Target, a winged helix-turn-helix transcriptional regulator from Streptomycetaceae: MIEWDETRPKWEQVAEVIRGQIEAGELPSGARVPSVVALTQQYGIAQATAQKVLVNLRLEGLIKTTHGMGSFVI

Starting nanobody, numbered sequentially along the chain: EVQLVESGGGVVQPGGSLRLSCAASGFSVSIARLYWYRQAAGIERELIASINGAGDTNYVDSVKGRFTISRDNSENTMYLQMNSLRAEDTGLYYCAARFKDASLGNRFVLYWGQGTLVTVSS

Folding the sequences together gives this model.
């Protein structure tokens, strides 16, 4: 469970957790990243917020999304 | 000392173009994930473009086809070519870099530039 910082958006904080996992090697290249549904369930966030997490991780160049297959660590 | 220095901001008419530069020192741009963010008044800073060490680029939908991120490893500089500018592109543009910094225990560190102002107005 994440301990929320009320001064920052929730999507930013979830993205920070996942980025940290990728950078620490806990999610290695090719690993599956949680889906929107999984993120909503895991973090108790809205679908739009979970989508923002994945969009921003993709924009950072950390993950790629393959239609019909999900999102994976680069 | 790591530094990122933006330049190239200015006032431009809608439909115009600007090229922003981000000169880096204290690290090689070739090993970093490089970013452009923008911040309009009263809005959170948003990531708009990225380029990684392999040269893969990503863009937010609102700038796709209009903005091009690139880098020149020999000049240790990143660029943002902005074409077909619109009023909503007005804001402070920041470059940022994230890389594994050996001087800080091989942790990934995010460094920011100071920002350069882009104003798109009639």
């Amino acid at each position: 469970m994440i301990e929320w910082d009320e001064t920052r958006p929730k999507w930013e904080q979830v993205a920070e957790v996942i980025r940290g996992q990728i950078e620490a090697g806990e999610l290695p290249s090719g690993a599956r990243v949680p889906s929107v549904v999984a993120l909503t369930q895991q973090y108790g966030i809205a679908q739009a917020t979970a989508q923002k997490v994945l969009v921003n991780l993709r924009l950072e160049g950390l993950i790629k999304t393959t239609h019909g297959m999900g999102s994976f660590v680069i | 000392e790591v530094q990122l220095v933006e330049s190239g901001g200015g006032v431009v008419q809608p439909g115009g173009s600007l090229r922003l530069s981000c000169a880096a020192s204290g690290f090689s741009v070739s090993i970093a994930r490089l970013y452009w963010y923008r911040q309009a008044a009263g809005i959170e800073r948003e990531l708009i473009a990225s380029i990684n060490g392999a040269g893969d680029t990503n863009y937010v939908d609102s700038v796709k086809g209009r903005f091009t991120i690139s880098r020149d490893n020999s000049e240790n500089t990143m660029y943002l070519q902005m074409n077909s500018l619109r009023a909503e592109d007005t804001g402070l543009y920041y470059c940022a870099a994230r890389f594994k910094d050996a001087s800080l225990g091989n942790r990934f560190v995010l460094y920011w530039g100071q920002g350069t102002l882009v104003t798109v107005s009639s």

All structures and binding changes described here are computational predictions, not experimental observations.

## Mutant 1

Ser28Pro + Phe108Trp is predicted to bind more tightly than the starting design and becomes the incumbent. In the binder's CDR3, Trp108 lies against target Glu23, as the phenylalanine did. Position 28, in CDR1, makes no stable contact with either side chain. The larger ring may cover Glu23 better, but the two effects cannot be separated.

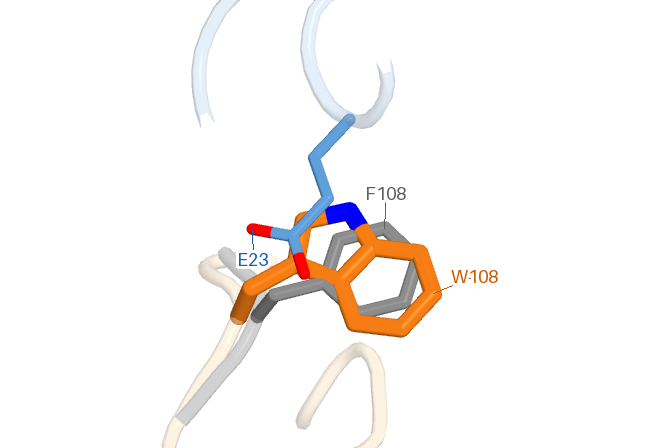
Phe108Trp beside target Glu23, with the old side chain in gray, the new one in orange and the target in blue. Dashes in these pictures mark polar contacts in a single prediction; a bond that most other predictions lack is treated as absent in the text.

## Mutant 2

The predicted effect of Tyr35Leu + Leu110Ser is to strengthen binding, so both mutations carry forward. Binder Tyr35 rested against target Glu60, which the shorter leucine only grazes, while position 110 stays out of contact. The gains appear elsewhere: binder Arg33 forms a salt bridge with Glu60, and framework Glu44 gains a hydrogen bond to target Trp11 and a salt bridge with target Lys52. These polar contacts may outweigh the lost packing.

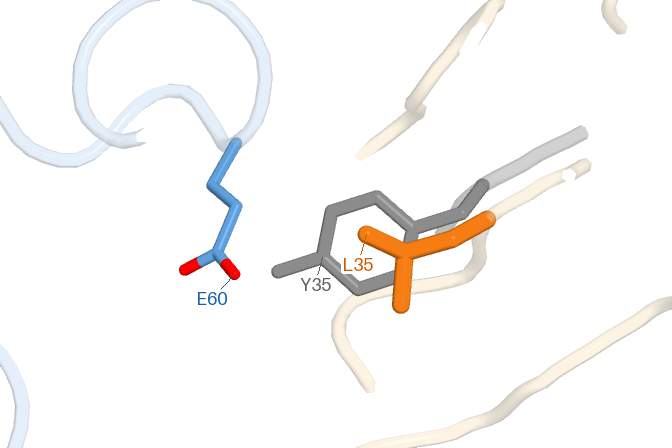
Tyr35Leu next to target Glu60.

## Mutant 3

Arg98Trp + Trp108His: a far worse binder by prediction, and the incumbent stays. Arg98, in the binder's CDR3, lies against target Arg19 despite their shared charge and forms a salt bridge with target Glu23, which Trp108 also touches. The mutant cannot be placed reliably on the target. Losing the salt bridge is a plausible cause, since tryptophan has no charge to offer.

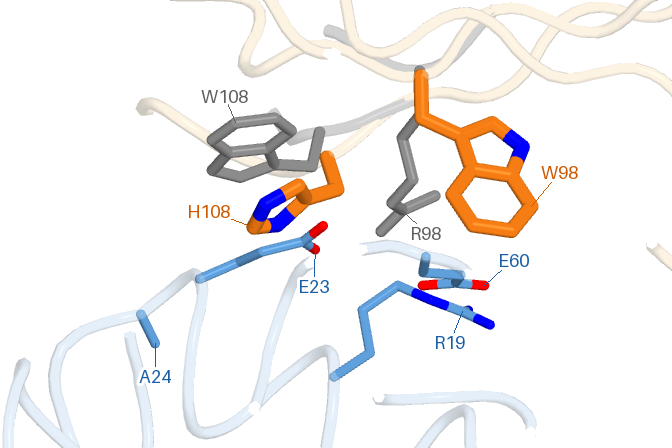
Arg98Trp + Trp108His laid onto the incumbent's pose, with target Arg19, Glu23, Ala24 and Glu60.

## Mutant 4

Compared with the incumbent, the binder carrying Arg98Phe + Ser110Thr shows a large loss of predicted affinity. Phe98 spreads over target Glu16, Arg19, Gly20 and Glu23, Thr110 hydrogen-bonds to Glu16, and binder Arg45 pairs with target Glu12. However, the salt bridge from position 98 is gone, as are the bridge from binder Arg33 to target Glu60 and the hydrogen bond from binder Ser50 to the backbone of target Leu59. The new contacts apparently cannot repay those losses.

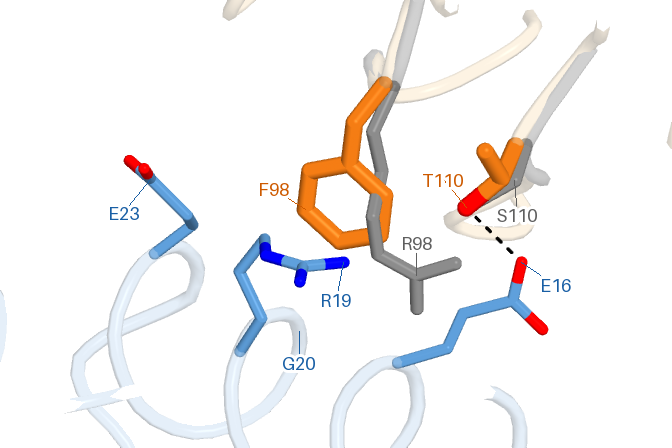
Arg98Phe + Ser110Thr with target Glu16, Arg19, Gly20 and Glu23, the old binder laid onto the new pose.

## Mutant 5

Ser50Asp + Asn58His is expected to bind far more loosely than the incumbent. Both original CDR2 residues meet target Leu59: Ser50 hydrogen-bonds to its backbone, and Asn58 leans against it. No dependable pose emerges for the mutant. Ser50 also touches target Glu60, so an aspartate there would probably both lose the hydrogen bond and face a like charge.

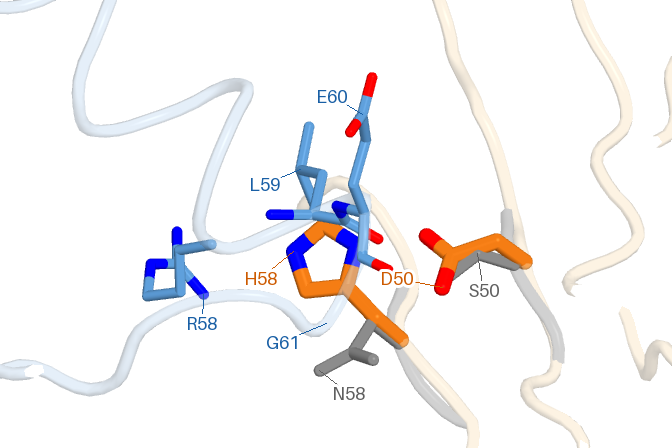
Ser50Asp + Asn58His laid onto the incumbent's pose, with target Arg58, Leu59, Glu60 and Gly61.

## Mutant 6

What Gly53Arg + Arg98Phe + Asn106Gly + Ser110Thr does to modelled binding is weaken it greatly. Phe98 and Thr110 repeat their contacts from mutant 4, and position 106 remains off the target. Arg53 adds a salt bridge with target Glu23 where glycine made no contact, but binder Ser50 loses its hold on target Leu59 and Glu60. Reaching Glu23 from another loop does not seem enough to replace Arg98 here.

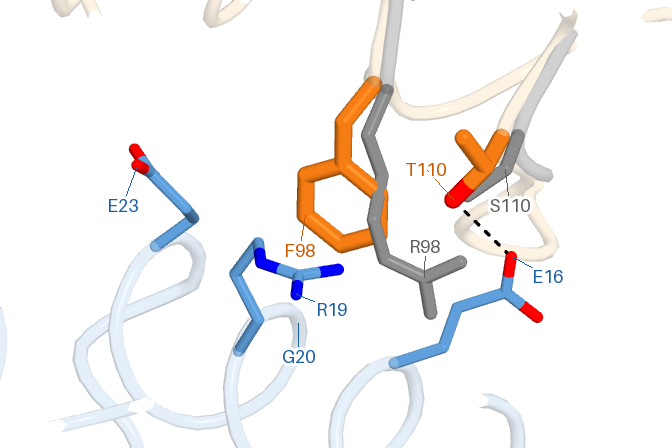
Arg98Phe + Ser110Thr near target Glu16, Arg19, Gly20 and Glu23, the old binder laid onto the new pose.

## Mutant 7

Arg33Val + Arg98Lys: a much poorer predicted binder. In the incumbent, Arg33 bridges target Glu23 and Glu60 and rests on target Leu62, while Arg98 also pairs with Glu23. The mutant's placement is uncertain. Valine removes one charge, and lysine keeps the other but lacks arginine's broad hydrogen-bonding group, so both links to Glu23 may suffer.

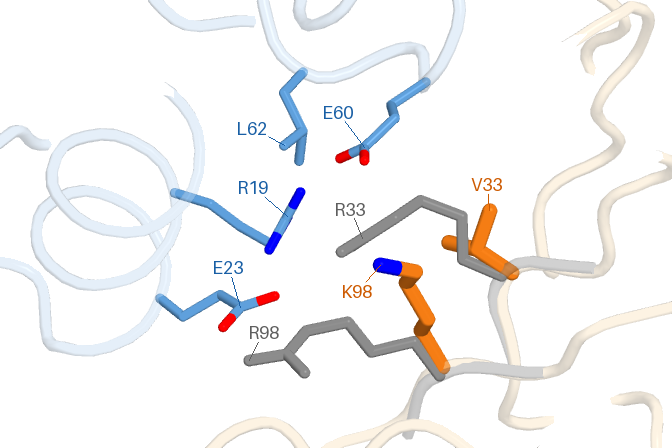
Arg33Val + Arg98Lys laid onto the incumbent's pose, with target Arg19, Glu23, Glu60 and Leu62.

## Mutant 8

Relative to the incumbent, Tyr59Val + Arg98Asp brings a steep drop in computed affinity. Binder Tyr59 only brushed target Leu59, so Arg98 had more contact to lose. Aspartate would turn its attraction to target Glu23 into repulsion, although without a trustworthy pose this remains an inference.

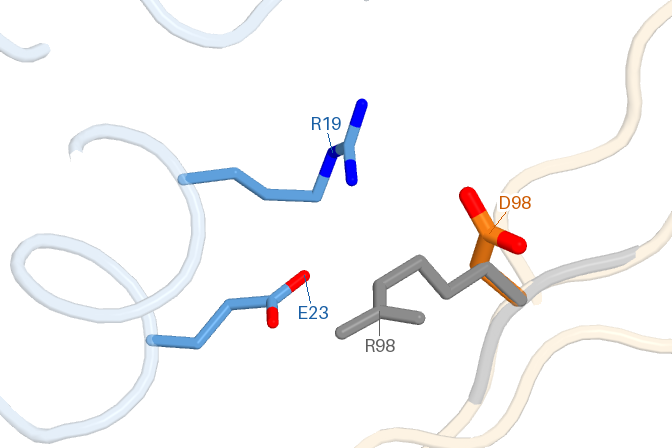
Arg98Asp laid onto the incumbent's pose, with target Arg19 and Glu23.

## Mutant 9

Ser50Asn + Trp108Tyr is predicted to be far looser than the incumbent. The mutant has no well-defined pose to compare. Tyrosine retains an aromatic ring where Trp108 met target Glu23, while asparagine adds bulk where Ser50 sat against target Leu59 and Glu60. Crowding at position 50 is a reasonable guess, but the tyrosine may contribute.

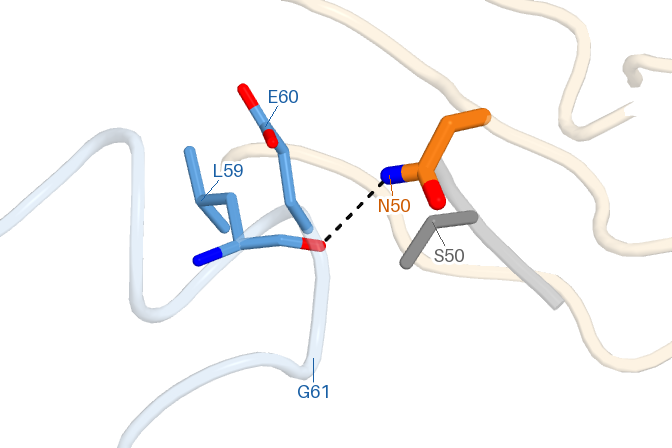
Ser50Asn beside target Leu59, Glu60 and Gly61.

## Mutant 10

The computed effect of Arg33Lys + Tyr59Phe is to weaken binding sharply. Both mutations are conservative, yet the binder no longer docks convincingly. Tyr59 had only a glancing contact with target Leu59, whereas Arg33 engaged target Glu23 and Glu60 at once. Lysine's single amino group may be unable to reproduce that geometry despite having the same charge.

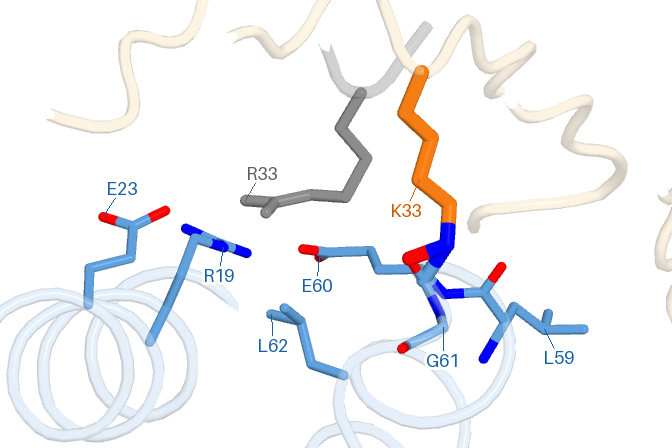
Arg33Lys among target Arg19, Glu23, Leu59, Glu60, Gly61 and Leu62.

## Mutant 11

Asn58Arg + Arg98Tyr: a far worse binder as modelled. Tyrosine cannot keep Arg98's salt bridge with target Glu23, and arginine puts a long, charged side chain where binder Asn58 lay against hydrophobic target Leu59. Either could hurt, and the pose is too uncertain to tell which.

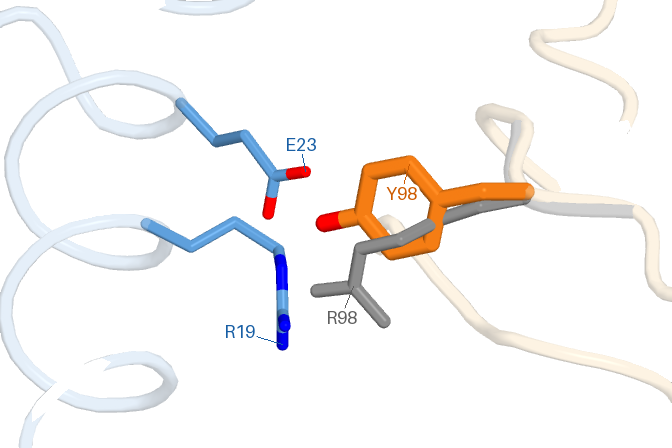
Arg98Tyr laid onto the incumbent's pose, with target Arg19 and Glu23.

## Mutant 12

Against the incumbent, the binder carrying Leu35Asn + Ser50Thr shows a large loss of expected affinity. Leu35 had little contact with target Glu60, while Ser50 bonded to the backbone of target Leu59. Threonine keeps the hydroxyl, but its extra methyl may not fit, and a polar residue may suit position 35 poorly. There is no reliable pose to check either idea.

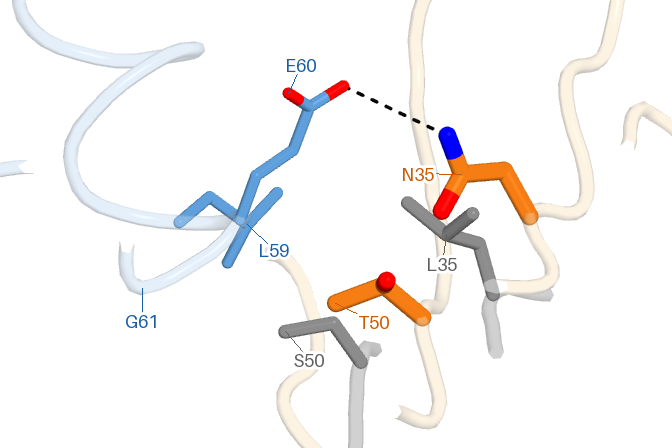
Leu35Asn + Ser50Thr with target Leu59, Glu60 and Gly61.

## Mutant 13

Leu35Tyr + Gly53Arg is predicted to be about level with the incumbent, which stays. Tyr35 regains its packing against target Glu60, and Arg53 finds no lasting partner. Binder Asn52 and Trp108 gain hydrogen bonds to the backbones of target Gly61 and Glu23, respectively. Meanwhile, binder Arg33 loses its bridge to Glu60, and binder Glu44 its polar links to target Trp11 and Lys52. The changes appear to cancel.

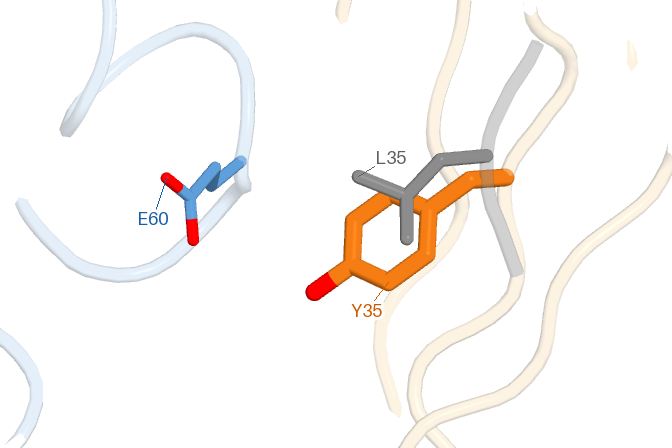
Leu35Tyr next to target Glu60.

## Mutant 14

What Pro28Ser + Leu35Tyr + Leu104Ala + Trp108Asn does to predicted binding is strengthen it, making this the new incumbent. Tyr35 again lies against target Glu60, this time with binder Glu44's contacts intact. Asn108 still touches target Glu23, so that position does not require a ring. Positions 28 and 104 stay clear of the target. Binder Arg33 loses its bridge to Glu60, and Arg98 loses packing against Glu23 but keeps its salt bridge. The contacts do not clearly explain the gain.

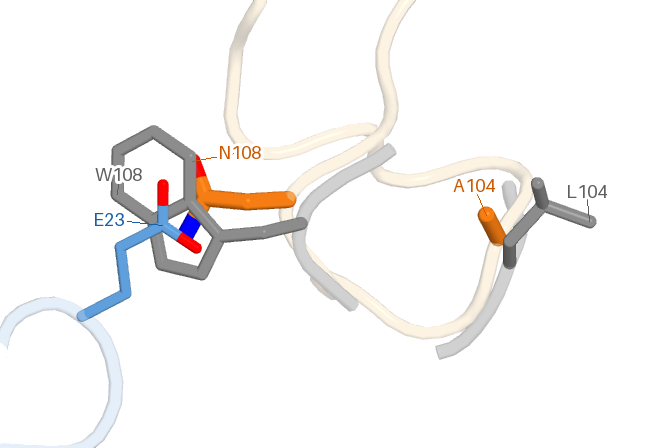
Leu104Ala + Trp108Asn with target Glu23.

## Mutant 15

Arg33Glu + Ser50Pro + Tyr59Lys + Asn108Val: a far weaker predicted binder than the new incumbent. No credible pose results, but two mutations look especially costly. Glu33 would repel target Glu23, the arginine's former partner, and Pro50 cannot donate serine's hydrogen bond to target Leu59. The contributions of the other two are unknown.

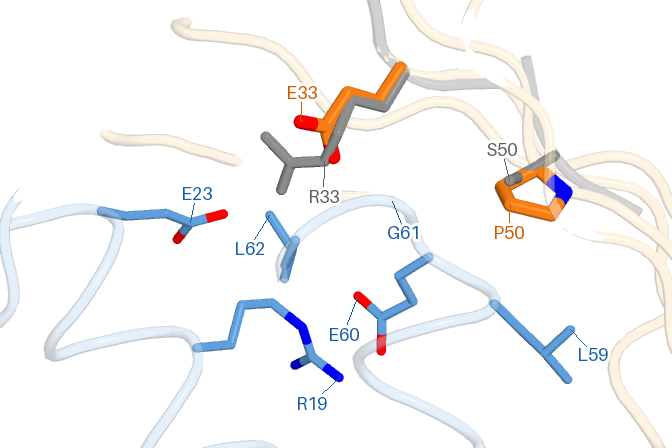
Arg33Glu + Ser50Pro laid onto the incumbent's pose, with target Arg19, Glu23 and Leu59 through Leu62.

## Mutant 16

Compared with the incumbent, Ser50Thr + Asn58Asp shows a severe loss of modelled affinity. Both replaced residues contacted target Leu59, and the mutant's position is unresolved. Threonine may crowd the target backbone, as suspected in mutant 12, while aspartate brings a negative charge toward Leu59 and its acidic neighbor Glu60.

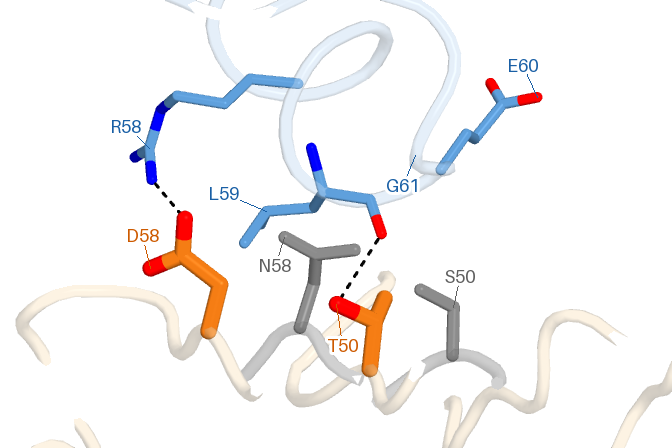
Ser50Thr + Asn58Asp beside target Arg58, Leu59, Glu60 and Gly61.

## Mutant 17

Leu34Met + Arg98Phe + Asn108Trp + Ser110Thr is expected to bind much more loosely than the incumbent. Met34 makes no contact, but Phe98 covers target Glu16, Arg19 and Gly20, Trp108 meets Gly20 and Glu23, and Thr110 bonds to Glu16. Binder Tyr35 also gains hydrogen bonds to target Arg19 and Glu60. As in mutants 4 and 6, the Arg98 salt bridge and Ser50's bond to the target backbone are both lost, which suggests they matter more than the additions.

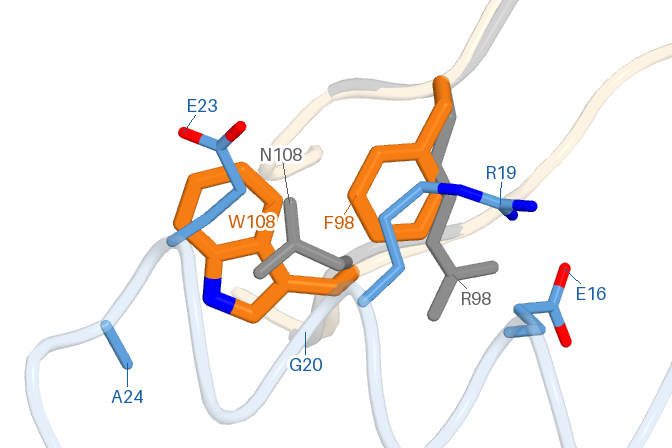
Arg98Phe + Asn108Trp with target Glu16, Arg19, Gly20, Glu23 and Ala24, the old binder laid onto the new pose.

## Mutant 18

The predicted effect of Tyr35Lys + Tyr59Trp is to weaken binding greatly. Unlike the tyrosine, Lys35 scarcely reaches target Glu60, and it forms no salt bridge despite its opposite charge. Trp59 only skims target Arg58 and Leu59, and binder Ser50 loses its contact with Glu60. Poorer packing around that glutamate is a likely contributor.

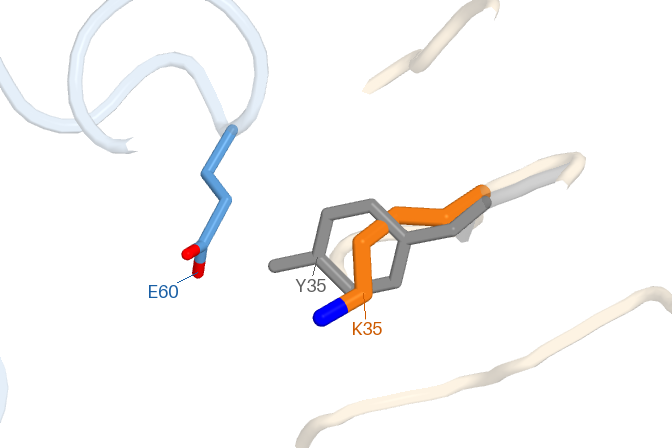
Tyr35Lys next to target Glu60.

## Final design

Mutant 14 is the best overall and is predicted to bind far better than the start. Positions 28 and 35 have reverted, leaving a net change of Leu104Ala + Phe108Asn + Leu110Ser, all in CDR3.

Final sequence: EVQLVESGGGVVQPGGSLRLSCAASGFSVSIARLYWYRQAAGIERELIASINGAGDTNYVDSVKGRFTISRDNSENTMYLQMNSLRAEDTGLYYCAARFKDASAGNRNVSYWGQGTLVTVSS

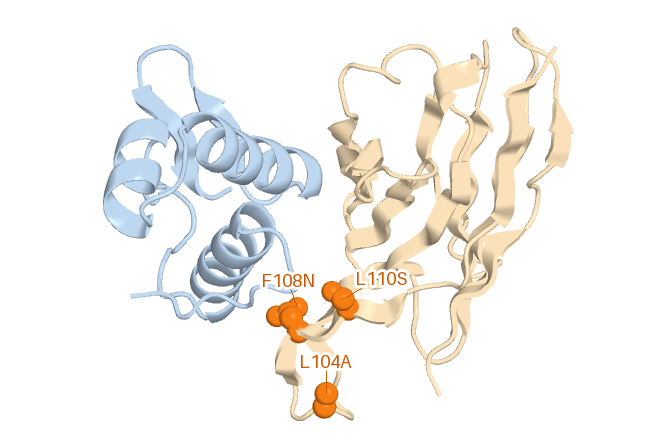
The final complex, with the target in pale blue, the binder in pale orange and side chains that differ from the start as orange spheres.

## What the target wants

The predictions favor a binder that holds target Glu23 with two arginines, at positions 33 and 98. Every mutant replacing either fares far worse, even with lysine, though none of these mutations is tested alone.

Along target Leu59 and Glu60, they favor a small hydrogen-bond donor, Ser50, surrounded by packing from binder Tyr35, Leu47, Asn58 and Val60. Leucine is also tolerated at position 35. Framework Glu44 supplies an acidic partner for target Trp11 and Lys52. Position 108 can meet Glu23 with asparagine or tryptophan, and small residues at 104 and 110 accompany predicted gains without touching the target.

The changes to avoid, on these predictions, are removing or reversing either arginine's charge, enlarging Ser50, and probably placing lysine or asparagine at position 35. Extra contacts around target Glu16 do not appear to compensate for losing the Arg98 salt bridge and the hydrogen bond to the backbone of target Leu59.